The target is an ArsR family transcriptional regulator from Pseudomonadota.

Target sequence: MARNAPQIVALLKALSHEGRLAILCHLAEAERSVTELERLLGLRQAAVSQQLARLRADGLVQARRDGKAIHYSLVEGPARRLIAELYRTCCAVT

Starting antibody Fv, numbered sequentially along each chain: VH: QVQLQESGPGLVKPSQTLSLTCTVSAYSISLGGNWNWIRQHPGKGLEWIGYIASADSTRYNPSLKSRVTISRDTSKNQFSLKLSSVTAADTAVYYCARAPVPDYFDSWGQGTTLTVSS VL: DIQMTQSPSSLSASVGDRVTITCRASQNIYDSLAWYQQKPGKVPKPLIYSADTLESGVPSRFSGSGSGTDFTLTISSLQPEDVATYFCHQQVNHPSTFGAGTKLELK

The two are predicted to dock like this:
């Protein structure tokens, strides 16, 4: 199935970094602001923003304005589905 | 298996605030997940009300947003719905539901009927 | 808002029949479509997620297909216990929305 290979390769490269993995997992659960991600990850704003910028450049996350706030979510498509399955496998209901 | 159970009043008068609680067992809501309220009007379909997730991230149906608050109490493993200024149009069966990721609801409570009547 | 249009609104079929229920989204929802079964007096129960993946414990006579905007739920050989209302559901955009339902009855 070569037709999805570039998107899957981009996702795998993103997942090789702990911070980006954590961001993608939290976004799989819900749309989030940078402030919420800082709190969830225990990271500074600059570190979170830098990783979000990389993820957006790779087409994995998108931003939405909600009044005065900016919220991030996963871009729909094959990558999101794989992230969701990864989340279920790693944090499966027990 | 995760289990959800709604509790609250069966009858509420117009203009009052509806307050419902969902008690979760066999899974800690502090571990994550997307915790939802959904209602079903008599003889009609389903309407999503909103969710709460980790870090108290909330999202509400725009049609209800001005009247809805969803909150959670992780020490009691509960999440709650408050719907203000109720009218007869709010009469419905109210369900709580889990989405481990937000693509479907894999677990539902049994539902609790709310009637808004004078 | 994404509108979910189900057809037919009701359907009568005999035991053993192949039953097909459709759901159309007003915009692309990729494969992010779930089907729920609600038996009379009961709560909705998940059947299928991601358009074609059966939830654990769901009989293999149920199947789902489609992507984009057009989706189908199929029961290959109807059983008496399949009498229910079936709902499709999307969570691509908020508000999350459901179809109006398809009521399935025995002839």
């Amino acid at each position: 199935m070569a037709r999805n290979a570039p998107q899957i390769v981009a996702l795998l490269k993103a997942l090789s970094h702990e911070g980006r993995l954590a961001i993608l997992c939290h976004l799989a659960e819900a749309e989030r602001s940078v402030t919420e991600l800082e709190r969830l990850l225990g990271l500074r704003q600059a570190a979170v923003s830098q990783q979000l910028a990389r993820l957006r450049a790779d087409g994995l996350v998108q931003a939405r304005r909600d009044g005065k706030a900016i919220h991030y979510s996963l871009v729909e498509g094959p990558a999101r589905r794989l992230i969701a399955e990864l989340y279920r496998t790693c944090c499966a209901v027990t | 298996q995760v289990q959800l159970q709604e509790s609250g009043p069966g009858l509420v008068k117009p203009s009052q605030t509806l307050s419902l609680t969902c008690t979760v067992s066999a899974y800690s809501i502090s571990l994550g997940g997307n915790w939802n309220w959904i209602r079903q009007h008599p003889g009609k379909g389903l309407e999503w009300i909103g969710y709460i997730a980790s870090a108290d991230s909330t999202r509400y149906n725009p049609s209800l947003k001005s009247r809805v608050t969803i909150s959670r109490d992780t020490s009691k493993n509960q999440f709650s719905l408050k719907l203000s200024s109720v009218t007869a149009a709010d009469t419905a069966v109210y369900y709580c539901a889990r989405a481990p990721v937000p693509d479907y609801f894999d677990s539902w409570g049994q539902g609790t009927t709310l009637t808004v009547s004078s | 808002d994404i509108q979910m249009t189900q057809s037919p609104s009701s359907l009568s079929a005999s035991v053993g029949d192949r039953v097909t229920i459709t759901c159309r989204a007003s915009q692309n929802i990729y494969d992010s479509l779930a089907w729920y079964q609600q038996k009379p007096g009961k709560v909705p129960k998940p059947l299928i997620y991601s358009a074609d993946t059966l939830e654990s414990g769901v009989p293999s006579r149920f199947s789902g297909s489609g992507s984009g905007t057009d989706f189908t739920l199929t029961i290959s050989s109807l059983q008496p216990e399949d009498v229910a209302t079936y709902f499709c559901h999307q969570q691509v955009n908020h508000p999350s929305t459901f179809g109006a339902g398809t009521k399935l009855e025995l002839k």

All structures and effects on binding described here are a model's predictions, not measurements.

## Step 1: VH 101 and VL 96

What happens when VH V101G and VL S96A are made together?

Predicted binding is improved, and this design becomes the parent. In CDR-H3, VH Val101 rests against target Ala28, Ala84 and Tyr87, whereas glycine only grazes Ala28, Tyr87 and Arg88. Its neighbours gain: VH Pro100 meets target Arg88 and VH Pro102 meets target Arg80. VH Tyr51 also hydrogen-bonds to the target's Glu31 backbone. Removing valine may let the loop settle closer. VL 96 makes no lasting contact as either residue, but neither mutation is tested alone.

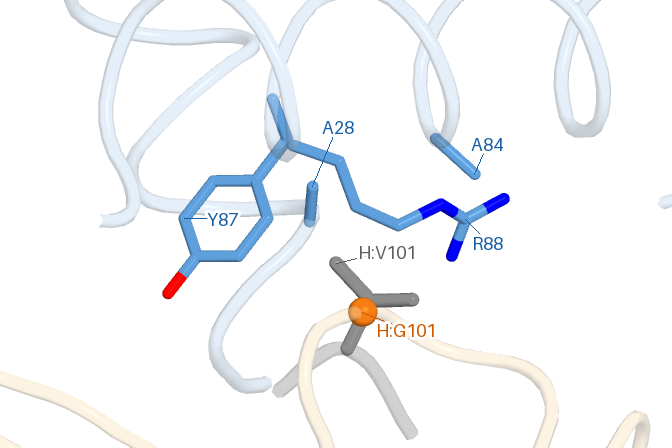
VH V101G near target Ala28, Ala84, Tyr87 and Arg88, with the old side chain gray, the new one orange and target residues blue. Each close-up shows one of several predicted models, with close polar atoms joined by dashes; the text goes by what most predictions agree on, which may be fewer bonds.

## Step 2: VH 34

How does VH N34Y in CDR-H1 fare?

It scores far below the parent. VH Asn34 hydrogen-bonds to the backbone of target Glu29, and with tyrosine the model cannot place the antibody reliably. The ring is probably too large to preserve that close polar contact.

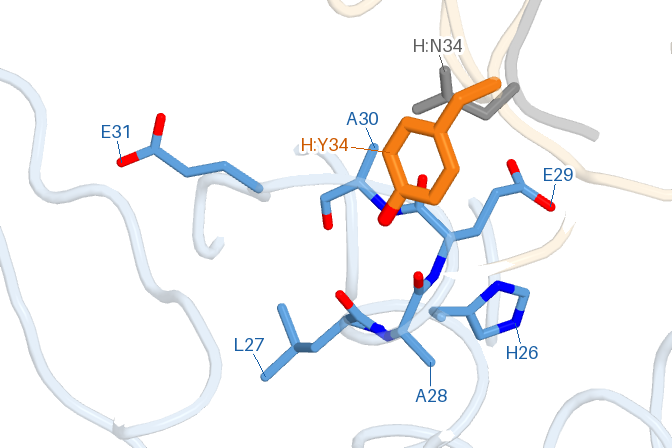
VH N34Y laid onto the parent's pose, near target Ala28, Glu29 and Ala30.

## Step 3: VH 55

What does VH A55N do in CDR-H2?

Predicted affinity is much lower. VH Ala55 lies against target Glu36 and Leu40, and its backbone hydrogen-bonds to target Arg39. The variant has no dependable binding mode to inspect, but a polar group so near the backbone may fit poorly against this helix.

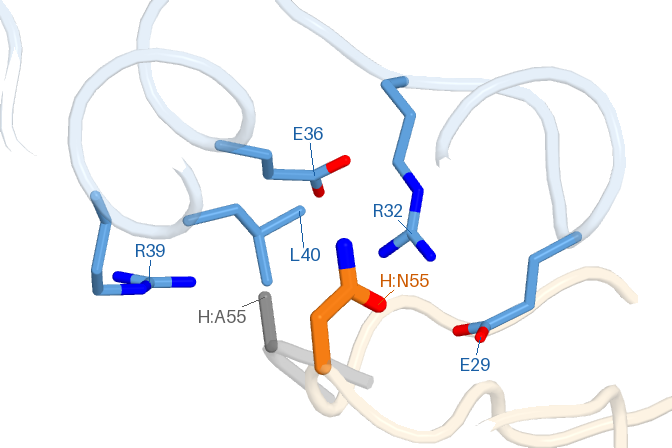
VH A55N laid onto the parent's pose, near target Glu36, Arg39 and Leu40.

## Step 4: VH 57

What is the effect of VH S57L, also in CDR-H2?

The design ranks far lower, and its placement becomes uncertain. VH Ser57 hydrogen-bonds to target Arg32 and Glu36. Leucine has no hydroxyl for these bonds and would probably push a hydrophobic group among charged side chains.

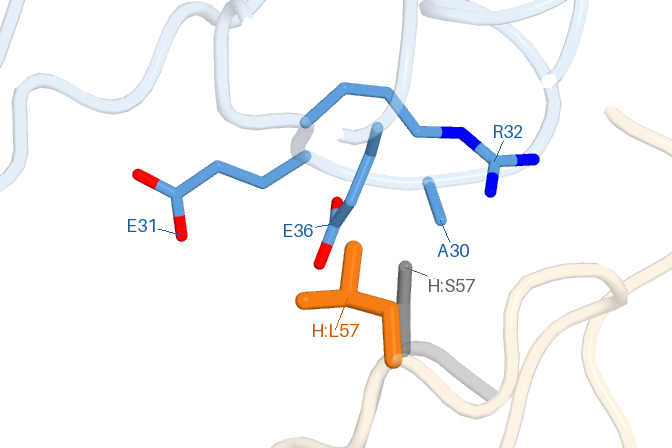
VH S57L laid onto the parent's pose, near target Arg32 and Glu36.

## Step 5: VH 33

How does CDR-H1 respond to VH G33P?

Predicted binding is greatly reduced, with no trustworthy complex. The backbone of VH Gly33 hydrogen-bonds to target Glu29. Proline lacks a backbone NH and restricts the loop's shape, and either property could disrupt this approach.

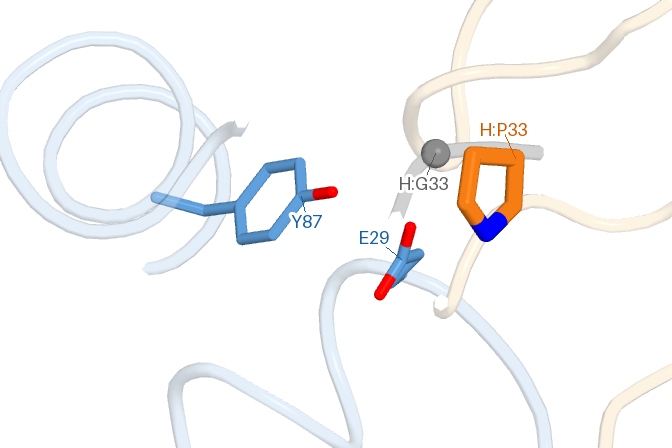
VH G33P with target Glu29 and Tyr87.

## Step 6: VH 53 and 59

Where does VH A53Y/R59N rank?

It falls far below the parent, and the model finds no convincing arrangement. In CDR-H2, VH Ala53 touches target Glu29, while VH Arg59 forms a salt bridge with target Glu31, close to the like-charged target Arg64. Tyrosine may crowd the first site and asparagine removes the charge from the second, but their effects cannot be separated.

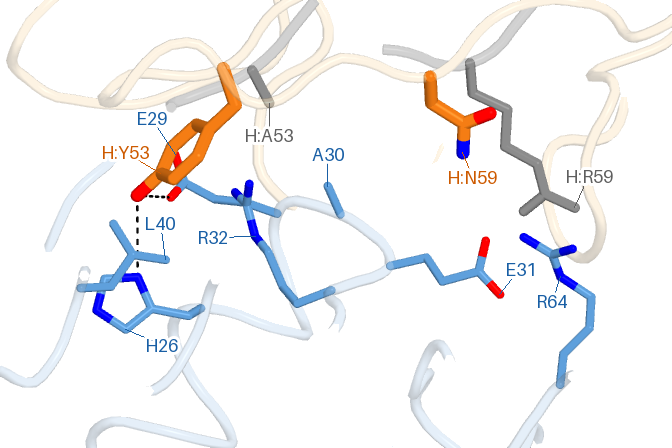
VH A53Y/R59N near target Glu29, Glu31 and Arg64.

## Step 7: VL 53

What follows from VL T53I in CDR-L2?

Predicted binding is essentially unchanged, and the parent stays. VL Thr53 hydrogen-bonds to target Arg81, while isoleucine makes no persistent contact. The bond seems dispensable, perhaps because VL Asp31 and Asp52 already pair with that arginine.

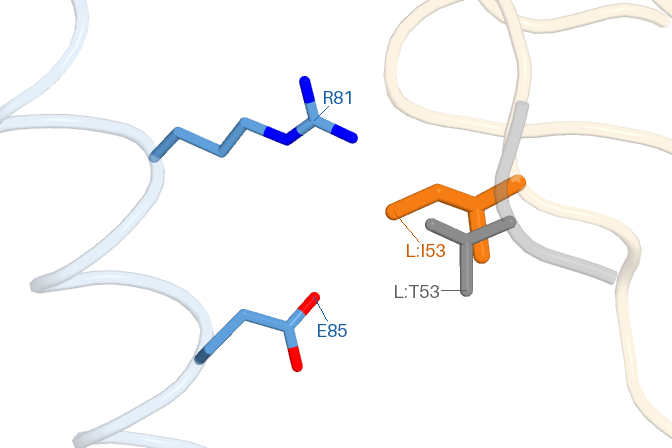
VL T53I with target Arg81 and Glu85.

## Step 8: VH 32

What does VH G32F bring to CDR-H1?

Predicted affinity drops sharply. VH Gly32 only brushes target Glu29, whereas phenylalanine lies against target His26, Tyr87 and Cys91. However, VH Gly33 loses its bond to target Glu29, VH Pro100 leaves target Arg88, and VL Asp52 loses its salt bridge to target Arg81. The ring seems to gain its contacts by displacing both chains.

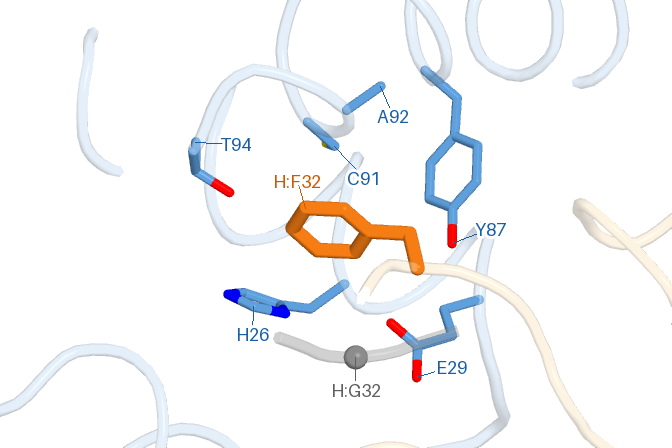
VH G32F near target His26, Glu29, Tyr87 and Cys91.

## Step 9: VH 33 and 101

How does VH G33T/G101L compare with the parent?

It scores far below, with no reliable docked structure. In the parent, VH Gly33 bonds to target Glu29 through its backbone, and VH Gly101 skims target Ala28, Tyr87 and Arg88. Both sites may lack room for a side chain, though either mutation alone could be responsible.

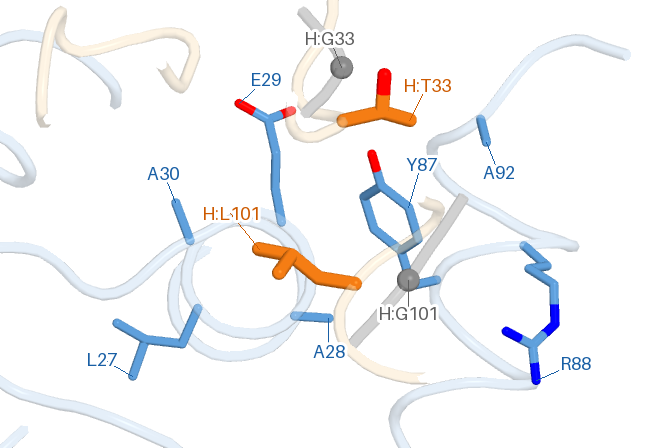
VH G33T/G101L laid onto the parent's pose, near target Ala28, Glu29, Tyr87 and Arg88.

## Step 10: VH 104

What comes of VH Y104F in CDR-H3?

Predicted binding is reduced. Phenylalanine presses against target Arg88, which VH Tyr104 only grazes. Meanwhile VH Pro100 loses contact with that arginine, and the VH Pro102 backbone loses a hydrogen bond to target Arg80. The tyrosine hydroxyl may help position the loop, although it makes no evident bond to the target.

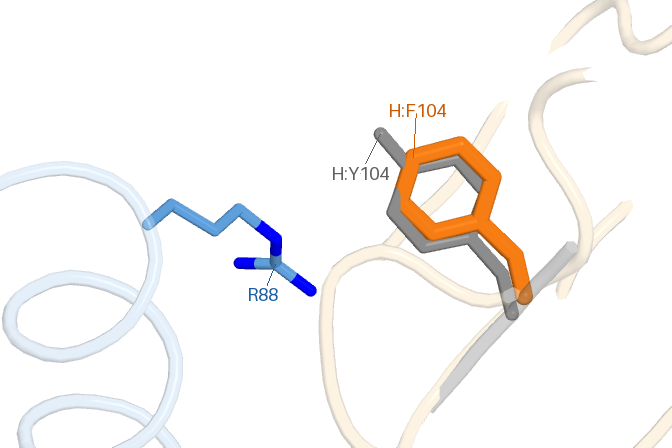
VH Y104F with target Arg88.

## Step 11: VH 101 and VL 92

What results from pairing VH G101S with VL V92L?

The pair ranks much lower. Like glycine, VH Ser101 lightly touches target Ala28 and Arg88, and in CDR-L3 VL Leu92 keeps valine's contact with target Glu76. The main losses lie elsewhere: VH Tyr51 no longer bonds to target Glu31, and VH Pro102 leaves target Arg80. This undoes gains from step 1, consistent with a preference for glycine at VH 101, but the leucine could also contribute.

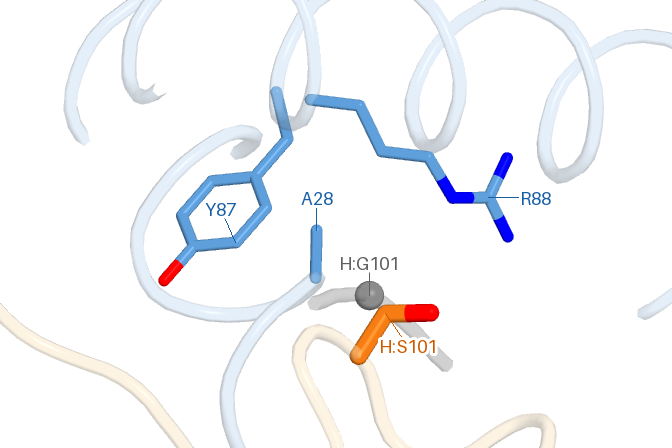
VH G101S near target Ala28, Tyr87 and Arg88.

## Step 12: VH 55

How does VH A55E fare?

Predicted affinity is higher, and this becomes the parent. Glutamate lies along target Arg39 and Leu40, giving up alanine's contact with target Glu36 and backbone bond to Arg39. VH Pro100 gains a backbone hydrogen bond to target Arg88, while VH Ser57 loses its bond to target Arg32. No salt bridge appears. Unlike asparagine, glutamate may be long enough to lay its methylene groups on the helix while keeping its polar end clear.

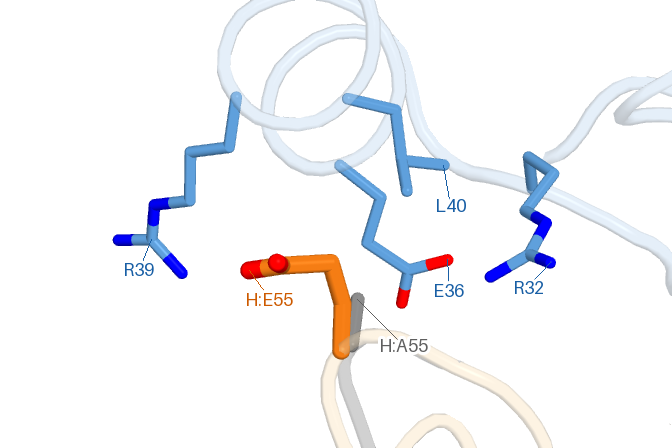
VH A55E near target Arg32, Glu36, Arg39 and Leu40.

## Step 13: VH 55

What changes with VH E55D?

The design scores far below its parent. Aspartate keeps glutamate's contact with target Leu40 and forms salt bridges to target Arg32 and Arg39, but also sits near the like charges of target Glu29 and Glu36. VH Ser54 loses its bonds to target Arg32, and VH Gly33 its bond to target Glu29. New hydrogen bonds elsewhere evidently do not compensate. As with asparagine, a short side chain may hold the polar group too close to a crowded surface.

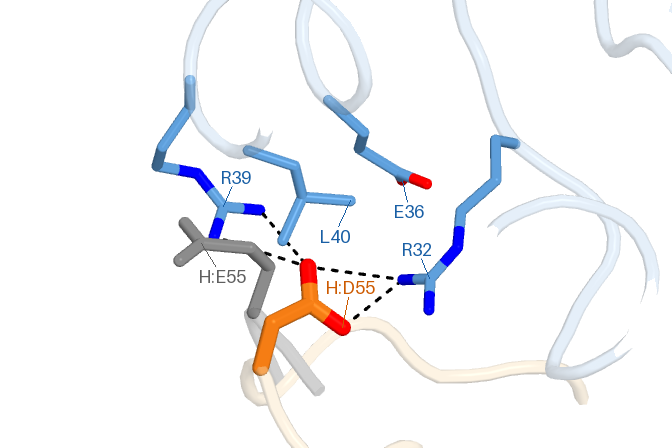
VH E55D near target Arg32, Glu36, Arg39 and Leu40.

## Step 14: VH 32

What is the effect of VH G32P?

Predicted binding is strongly reduced. Glycine's faint contact with target Glu29 gives way to proline against target Tyr87, to which the VH Gly33 backbone now bonds. But VH Pro100 loses its bond to target Arg88, and VL Ser50 and Asp52 both release target Arg81. The resemblance to step 8 suggests that this position needs glycine's small size or flexibility.

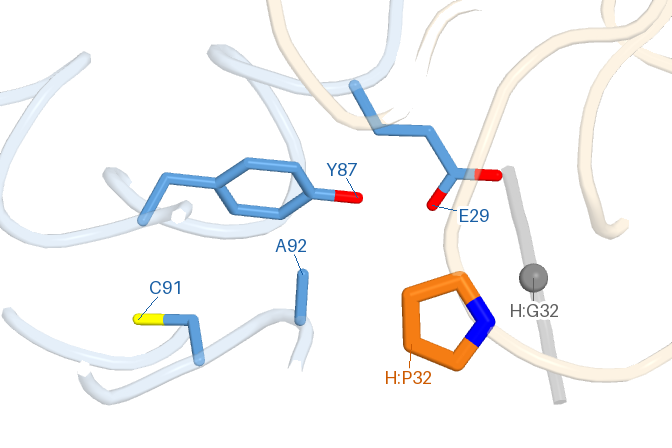
VH G32P near target Glu29 and Tyr87.

## Step 15: VH 100

What does VH P100L do in CDR-H3?

It ranks higher and becomes the parent. Leucine retains proline's contact and backbone hydrogen bond with target Arg88, and also reaches target Tyr87. VH Leu31 gains contact with target Ala92 and Val93, the VH Gly33 backbone switches from target Glu29 to Tyr87, and VH Glu55 leaves target Arg39. A broader hydrophobic contact near the target's C-terminus plausibly explains the gain.

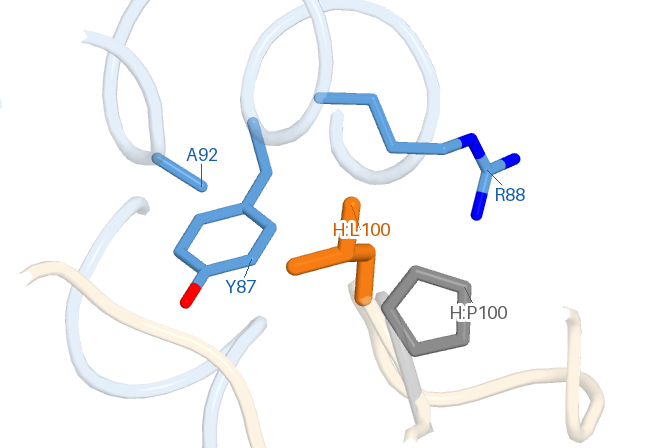
VH P100L near target Tyr87, Arg88 and Ala92.

## Step 16: VH 51

How does CDR-H2 respond to VH Y51I?

Predicted affinity is far lower. VH Tyr51 rests on target Ala30, whereas isoleucine has no stable contact. VH Ala53 also leaves target Glu29, and VH Ser57 loses its bond to target Glu36. The ring's reach probably helps seat the whole loop.

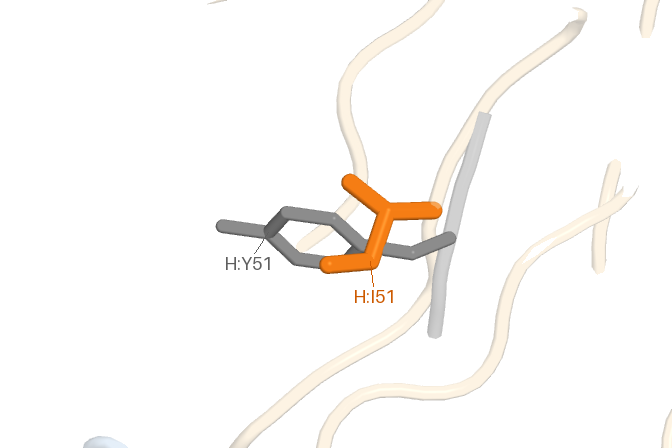
VH Y51I, with the parent laid onto the new pose and no target residue close enough to be drawn.

## Step 17: VH 33 and VL 50

Where does VH G33L with VL S50N rank?

It ranks well below the parent, a large drop. VH Leu33 keeps glycine's backbone bond to target Tyr87 and adds side-chain contact, while VL Asn50 loses serine's contact with target Arg81. The antibody shifts: VL Tyr30 reaches target Gly77 and Pro78, but VH Leu31 leaves target Ala92, Val93 and Thr94. Bulk at VH 33 may force this movement, although the VL mutation could too.

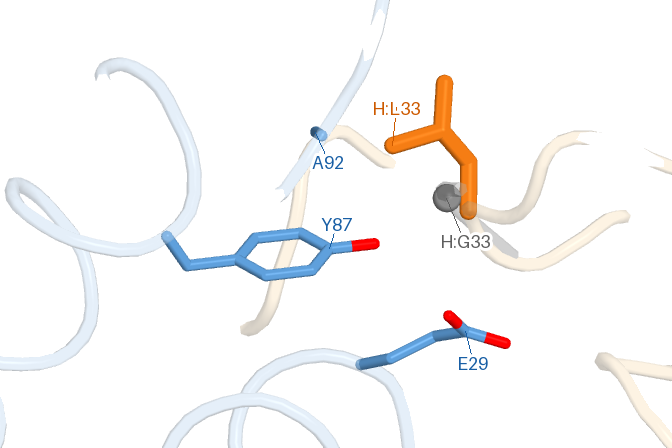
VH G33L near target Glu29, Tyr87 and Ala92.

## Step 18: VH 59

What follows from VH R59K?

The design scores about level with the parent, which is retained. Lysine keeps arginine's salt bridge to target Glu31 and rests against that residue, while remaining near target Arg64. Either long, positive side chain appears to serve.

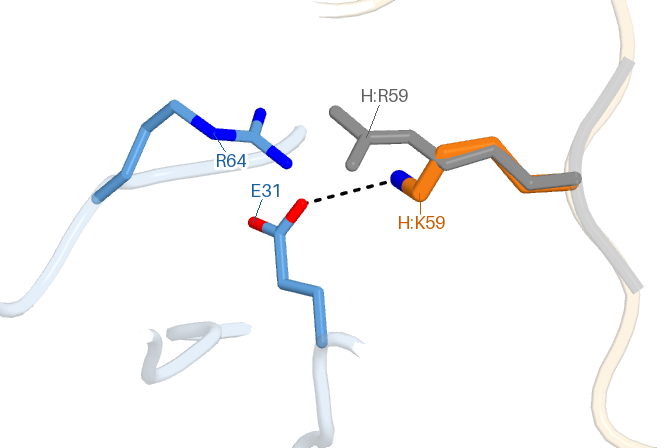
VH R59K with target Glu31 and Arg64.

## The final design and the target's preferences

The best design comes from step 15 and carries VH A55E/P100L/V101G and VL S96A. It scores far above the start, with a confidently predicted interface.

Final sequence: VH: QVQLQESGPGLVKPSQTLSLTCTVSAYSISLGGNWNWIRQHPGKGLEWIGYIASEDSTRYNPSLKSRVTISRDTSKNQFSLKLSSVTAADTAVYYCARALGPDYFDSWGQGTTLTVSS VL: DIQMTQSPSSLSASVGDRVTITCRASQNIYDSLAWYQQKPGKVPKPLIYSADTLESGVPSRFSGSGSGTDFTLTISSLQPEDVATYFCHQQVNHPATFGAGTKLELK

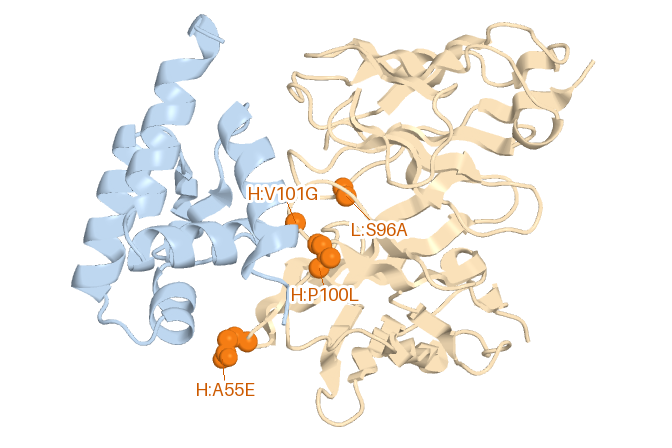
The whole final complex, with the target pale blue, the binder pale orange and side chains that differ from the start as orange spheres.

Along the target's stretch from Glu29 to Leu40, the predictions favor small hydrogen-bonding residues: VH Asn34, Ser54 and Ser57. They also favor VH Tyr51 against target Ala30, a positive residue at VH 59 for target Glu31, and glutamate at VH 55 against target Leu40.

Around target Tyr87 and Arg88, they favor leucine at VH 100 and tyrosine at VH 104, with VH Asp103 supplying a salt bridge and VH Leu31 covering the target's tail. Glycine is favored at VH 32 and 33, and probably at VH 101, which is only changed alongside other mutations. VL Asp31 and Asp52 pair with target Arg81, while the hydrogen bond from VL Thr53 appears optional.

The predictions disfavor bulk or proline at VH 32 and 33, large side chains at VH 34 and 57, and asparagine or aspartate at VH 55. Above all, they favor mutations that add contact while keeping both chains seated.